Researcher: A tryptophan on one of the target's helices marks this site, with a second tryptophan and a lysine among the residues around it. The target is a PIN domain-containing protein from Cyanobacteriota, and the binder is a nanobody, numbered sequentially along its chain.

Target: MKVVLDTNIFISGWLWDGRPDQILKLGEIGEINVCASEELLTELAITLSQKKFKLKLQSWGFEVHNLMDGIRNSVEIYSIPKRYFPELRDPNDGIILATAIASQADYIITGDRDLLTLENYENIPILTAIDFLNIYFPGI

Starting nanobody: QVQLQESGGGLVQPGGSLRLSCAASGDISKYNSLGWYRQSPGKQRELVATIFSDGSTYHVYSVKGRFTISRENAKNAWYLQMNSLKPEDTGVYYCHAGRFFGISSWGQGTQVTVSS

Structure prediction before any mutation:
Amino acid sequence: MKVVLDTNIFISGWLWDGRPDQILKLGEIGEINVCASEELLTELAITLSQKKFKLKLQSWGFEVHNLMDGIRNSVEIYSIPKRYFPELRDPNDGIILATAIASQADYIITGDRDLLTLENYENIPILTAIDFLNIYFPGI
Amino acid sequence: QVQLQESGGGLVQPGGSLRLSCAASGDISKYNSLGWYRQSPGKQRELVATIFSDGSTYHVYSVKGRFTISRENAKNAWYLQMNSLKPEDTGVYYCHAGRFFGISSWGQGTQVTVSS
């Protein structure tokens, strides 16, 4: 099962031990394959470089690049075409859709309301972490 | 930074038991998954079992019911109890500490050999 995660799912699961950590656990044990693109990983690195996230990583003895190197070794990275999504207000949401299309992902997992309002894109369902877990991994 | 050391490997007869131990040098609170992997000759390293910081565990199907992962936070250690050992369990066992895709530390490995 191939999934694309928005950057907030990664950040919440890594830093705060919240509900999104269940998604990351599934990736770690191989129940899902996490798919990304260089553009998505660039957005994630920029977000992690914000002061509050950077300070949290540094308290553990890491820099942002340490975390990004581990992610690159753990996800499937796809090339995406340059593409405009007129339905979307935020260009970073377009990167998530393009990554899902290029990887032939089974699901997009996000908390972004603009993406969730689409419900799906090109037959790829867009779900919250909670809805995904309740449907496919209800015993978690 | 954190160094991991396995112990408890060896030669054992089929049906026997071994207990692997992993001791960590340093603070492991930054890791939220502690685990064991194994590598048989000519094969890739595979996950055997993991224990997460919330106490939940995962065991691959081939060892479920025979192997049990556990941790002892006061000792910076985690363990793999291996019961009902089979020749197919033969391999090098590595302990692992990680934080969801991000950071990994690996032990150097301990040999487990199951044969008559």

Modeller: All the structures and changes in binding here are computed, and none is measured. Each variant is compared with its parent, the best design so far.

Researcher: Which way does Tyr58Asn, in CDR2, move binding?

Modeller: Downward, in the prediction. Tyr58 rests against the target's Ile29, and with asparagine no reliable pose emerges. A short polar side chain probably cannot replace the ring on that hydrophobic surface. The parent stays.

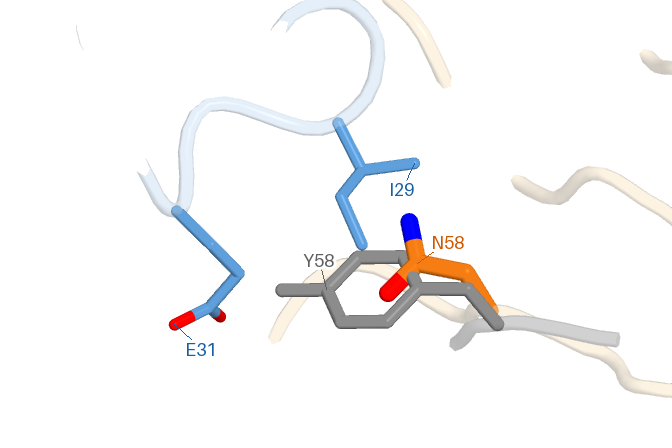
Tyr58Asn near the target's Ile29 and Glu31, with the old side chain gray, the new one orange and target residues blue. These views use one predicted model apiece and draw its polar contacts as dashes; the discussion ignores those that don't recur across predictions.

Researcher: Is binding preserved with Gly102Glu, in CDR3?

Modeller: Preserved and improved, as modelled. Glycine only grazes the target, whereas glutamate lies against its Phe62, Leu67 and Gly70 and hydrogen-bonds to the Gly70 backbone. The pose shifts too: the binder's Asn32 bonds to the target's Gly13 backbone, and its Tyr37 and Thr50 engage the target's Lys25. Some contacts go, including the bond from binder Ser33 to target Glu28. The gain may reflect both the longer side chain and the new seating. This becomes the parent.

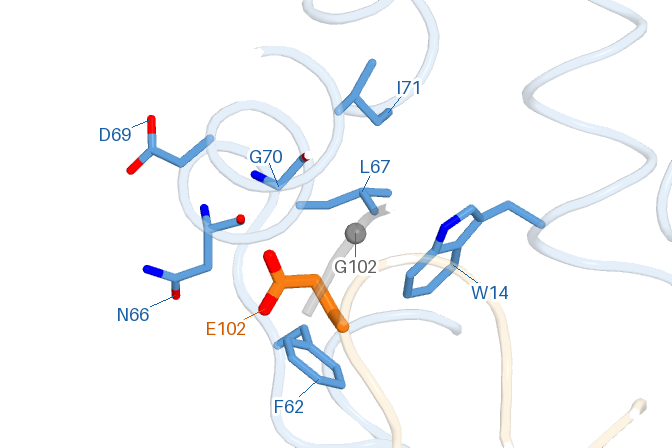
Gly102Glu with the target's Phe62, Leu67 and Gly70.

Researcher: Is the variant with Ser33Gly, Arg99Lys and Phe100Leu a poorer binder?

Modeller: Yes, it is predicted to be far poorer, with no dependable pose, and is dropped. In CDR1, Ser33 hydrogen-bonds to the target's Lys25. In CDR3, Arg99 bonds to the target's Trp14 backbone, lies against Trp14 and Trp60, and forms a salt bridge with Asp17, while Phe100 covers the target's Asp21, Leu24 and Lys25. Lysine keeps the charge without arginine's flat, multiply bonding tip, but any of the three changes could be responsible.

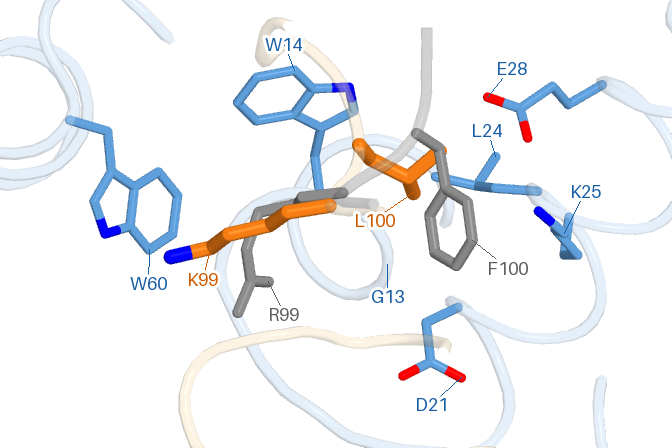
Phe100Leu and Arg99Lys laid onto the parent's pose, near the target's Trp14, Leu24 and Trp60.

Researcher: With Asn32Ser, Ser56Val and Arg99Pro, would binding suffer?

Modeller: Yes, the model expects it to suffer badly and finds no convincing pose. Serine may be too short for the bond from Asn32 to the target's Gly13 backbone. Valine cannot make the bond from Ser56, in CDR2, to the target's Gln22, and proline lacks arginine's reach and charge. The parent stands.

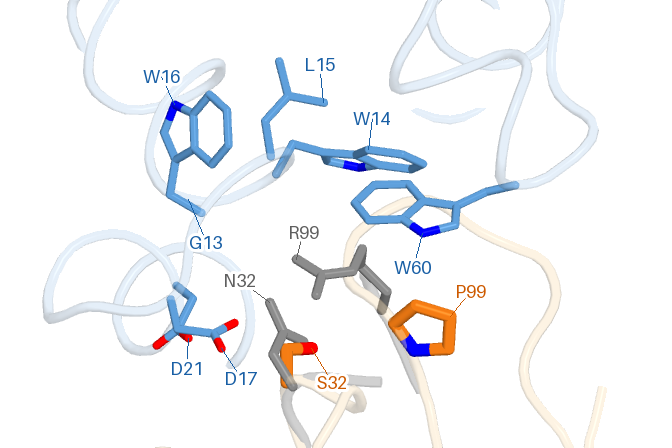
Arg99Pro and Asn32Ser laid onto the parent's pose, near the target's Gly13, Trp14 and Asp17.

Researcher: Does Ser33Tyr leave binding increased, decreased or unchanged?

Modeller: Decreased, by prediction, so it is not kept. Serine's hydrogen bond to the target's Lys25 gives way to a ring lying on that lysine and a bond to the target's Glu28. Those contacts look reasonable and do not explain the loss.

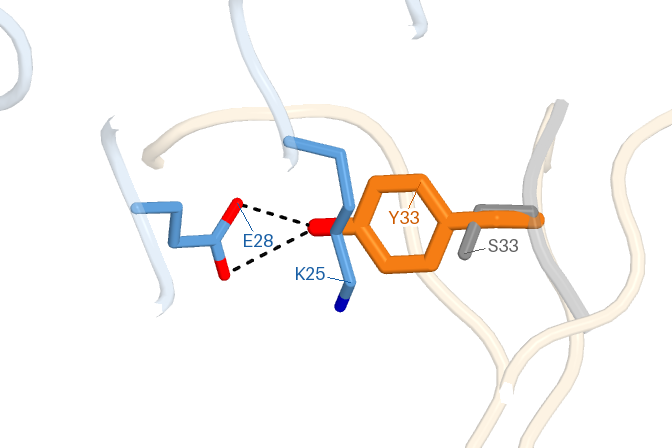
Ser33Tyr beside the target's Lys25 and Glu28.

Researcher: In which direction do Ser33Pro, Ser53Val and Arg99Val take binding?

Modeller: Predicted binding deteriorates sharply, and no pose is credible. Proline removes the hydroxyl that bonds to the target's Lys25. The two valines put nonpolar groups where Ser53, in CDR2, and Arg99 meet the target's Asp17, which may leave that charge poorly partnered. We keep the parent.

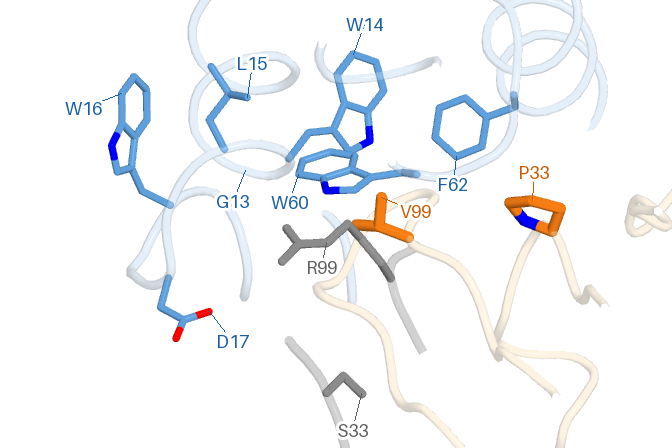
Arg99Val and Ser33Pro near the target's Trp14, Asp17 and Trp60.

Researcher: Does binding hold up with Thr57Ala and Phe100Pro?

Modeller: It does, and is predicted to improve, giving a new parent. Position 57, in CDR2, only brushes the target's Gly139 and Ile140 either way. Pro100 gives up the target's Asp21 but keeps Leu24, Lys25 and the backbone bond to Trp14. The binder's Ser33 now rests on the target's Lys25, and its Ser53 bonds to Asp17. Proline may steady the loop, though neither substitution is tested alone.

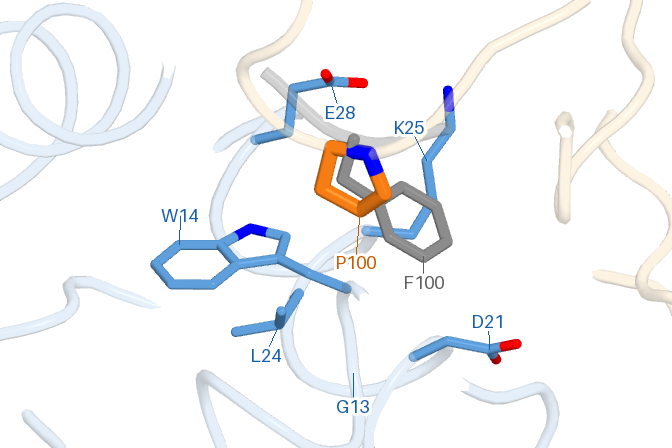
Phe100Pro with the target's Trp14, Leu24 and Lys25.

Researcher: Do Ser33Thr, Phe52Val and Ile103Arg make a poorer binder?

Modeller: Yes, a much poorer one in the model, without a settled pose. Phe52, in CDR2, spans the target's Gln22, Lys25 and Ile140, which valine is probably too small to do. Threonine adds a branch beside that lysine, and arginine puts charge where Ile103, in CDR3, skims the target's Phe62. None is carried forward.

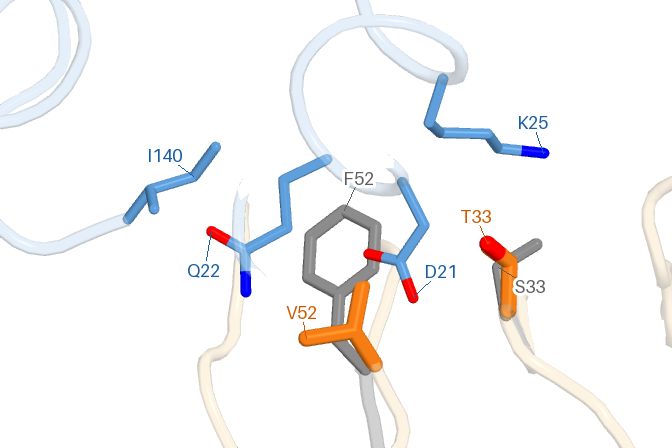
Phe52Val and Ser33Thr laid onto the parent's pose, near the target's Gln22, Lys25 and Ile140.

Researcher: Would Lys30Thr, Ser53Arg and Pro100Leu hurt binding?

Modeller: Yes, severely, the prediction says, and the pose is uncertain. Threonine shortens the CDR1 side chain lying on the target's Trp60. Arginine could pair with the target's Asp17 but may be too large for serine's place, and leucine gives up proline's rigidity beside the target's Trp14. The parent is unchanged.

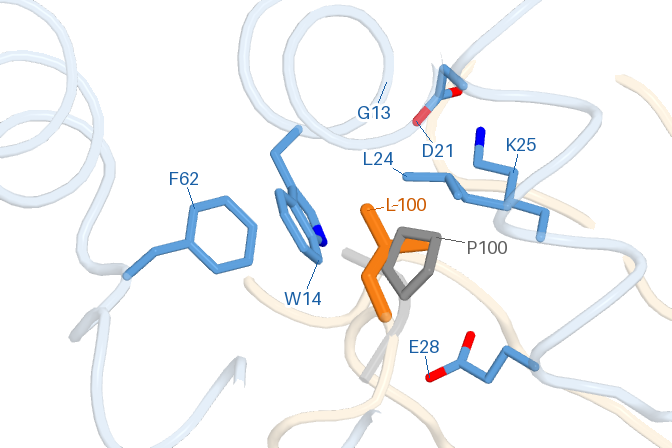
Pro100Leu near the target's Trp14, Leu24 and Lys25.

Researcher: How would you classify Asp54Tyr with Arg99Gly?

Modeller: As a large predicted decrease, with no trustworthy pose, so we leave it. Asp54, in CDR2, hydrogen-bonds to the target's Gln22, and a bulky ring may not preserve that geometry. Glycine removes the whole side chain that meets the target's Trp14, Trp60 and Asp17.

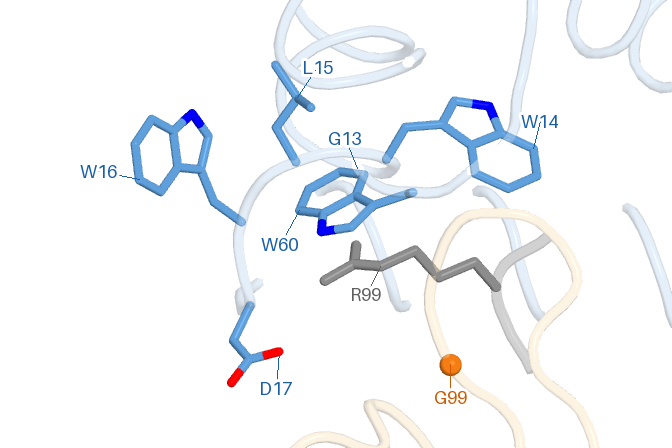
Arg99Gly near the target's Trp14, Asp17 and Trp60.

Researcher: Which way does binding go with Lys30Gly, Ser56Gly and Arg99Met?

Modeller: Modelled binding goes down, and the parent stays. Gly30 hardly reaches the target's Trp60, and Gly56 loses the bond to its Gln22. Methionine fits against the target's Trp14, Leu57, Trp60 and Phe62 but makes neither of arginine's polar links. A pose survives, with a few new contacts elsewhere, which suggests that a long side chain does part of the job at 99.

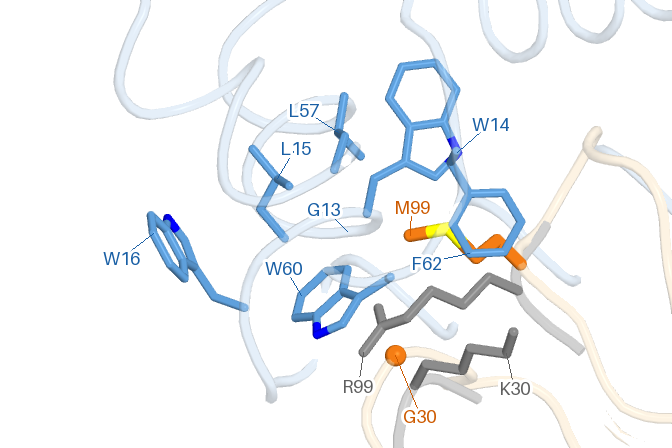
Arg99Met and Lys30Gly with the target's Trp14, Leu57, Trp60 and Phe62.

Researcher: Is binding preserved with Ser33Tyr, Ser53Thr and Ser104Gly?

Modeller: Yes, and the computed result is better, so all three are kept. Where serine only leaned on the target's Lys25, Tyr33 lies along Asp21 and Lys25 and bonds to both backbones. Thr53 touches the target's Asp17 without serine's hydrogen bond, and position 104, in CDR3, makes no lasting contact. The binder's Pro100 trades the target's Lys25 for packing on Trp14, its Phe101 gains Phe10, and Arg99 loses its salt bridge. Since Ser33Tyr alone set back an earlier parent, its value seems to depend on its surroundings, perhaps on the room left by Pro100.

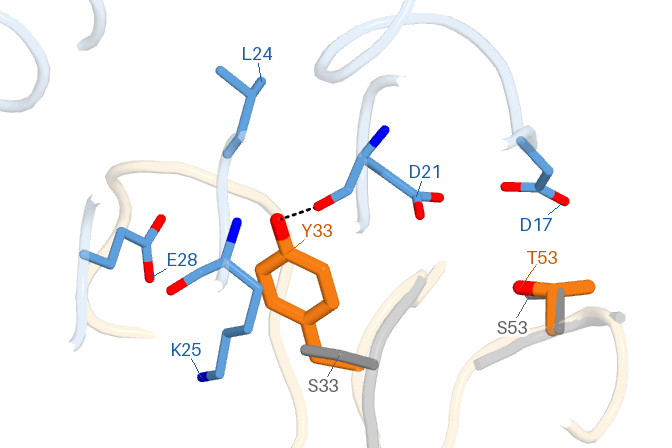
Ser33Tyr and Ser53Thr with the target's Asp17, Asp21 and Lys25.

Researcher: Is the variant with Tyr33Trp and Ala57Val poorer than its parent?

Modeller: Yes, far poorer by prediction, with no clear pose, and it is discarded. Tryptophan is bulkier and lacks the hydroxyl that probably bonds to the target's backbone around Asp21 and Lys25. Valine enlarges a residue at the fringe, near the target's Ile140.

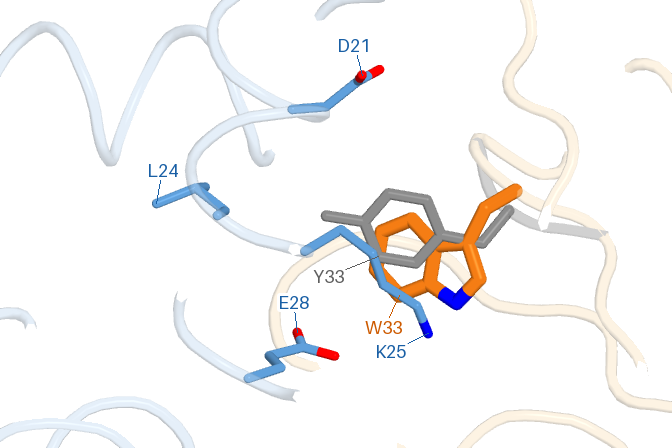
Tyr33Trp laid onto the parent's pose, near the target's Asp21 and Lys25.

Researcher: Would binding suffer from Leu34Ala and Gly98Ser?

Modeller: No, it is expected to improve, and this becomes the parent. Neither position, in CDR1 and CDR3 respectively, touches the target consistently before or after, so contacts offer no explanation. They may affect how the neighbouring Tyr33 and Arg99 are held.

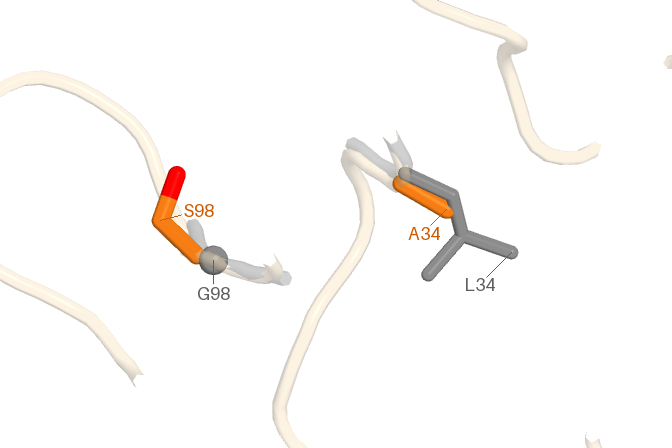
Leu34Ala and Gly98Ser, with no target residue close enough to be drawn.

Researcher: Do Ser29Arg, Tyr58Arg and Arg99Gly increase binding, decrease it or leave it unchanged?

Modeller: They decrease predicted binding greatly and leave no reliable pose. Ser29, in CDR1, has no steady contact to lose. Tyr58, however, now covers the target's Leu26, Ile29 and Ile140 and bonds to its Glu31, and arginine probably suits that mostly hydrophobic patch poorly. Glycine again strips away the side chain against the target's tryptophans. The parent stands.

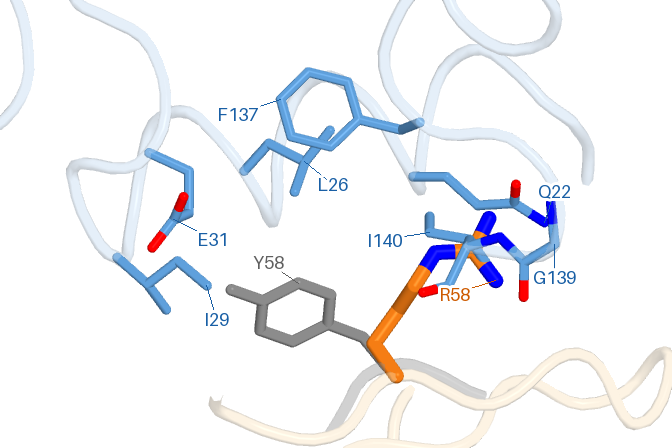
Tyr58Arg laid onto the parent's pose, near the target's Leu26, Ile29, Glu31 and Ile140.

Researcher: What direction does binding take with Phe52Ser and Thr53Val?

Modeller: Steeply downward in the model, with the pose unresolved, so neither is kept. Serine removes the ring across the target's Gln22, Lys25 and Ile140. Valine keeps threonine's shape but loses its polarity beside the target's Asp17.

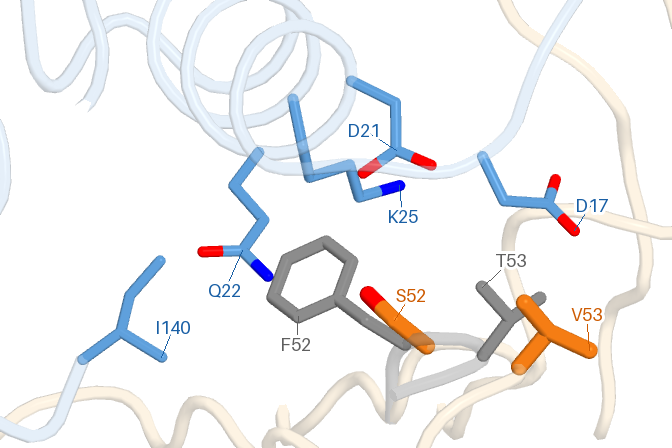
Phe52Ser and Thr53Val laid onto the parent's pose, near the target's Asp17, Gln22, Lys25 and Ile140.

Researcher: Which design is best overall?

Modeller: The one carrying Ser33Tyr, Leu34Ala, Ser53Thr, Thr57Ala, Gly98Ser, Phe100Pro, Gly102Glu and Ser104Gly. It is predicted to bind far better than the start, with a confidently modelled interface.

Final nanobody: QVQLQESGGGLVQPGGSLRLSCAASGDISKYNYAGWYRQSPGKQRELVATIFTDGSAYHVYSVKGRFTISRENAKNAWYLQMNSLKPEDTGVYYCHASRPFEIGSWGQGTQVTVSS

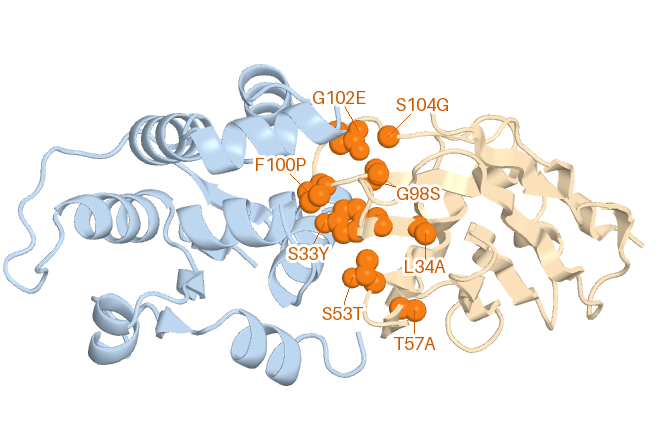
The final complex, with the target pale blue, the binder pale orange and the side chains that differ from the start as orange spheres.

Researcher: What does this target want from a binder?

Modeller: In CDR3, the predictions favor arginine at 99 against the target's Trp14 and Trp60, proline at 100 by its Trp14 and Leu24, and glutamate over glycine at 102, by its Phe62. The binder's Phe101, never varied, lies among the target's Phe10, Leu24 and Ile71.

Elsewhere they favor aromatic rings at 52 and 58, over the target's Lys25, Ile29 and Ile140, and tyrosine at 33 in the final setting. Small polar side chains suit 32, 53, 54 and 56, facing the target's Asp21, Asp17 and Gln22, and a long one suits 30, on its Trp60.

They disfavor shrinking those rings, replacing Arg99, or putting valine at 53 or 56. Only positions 33, 58 and 102 are varied singly, so the other preferences are inferred from combinations.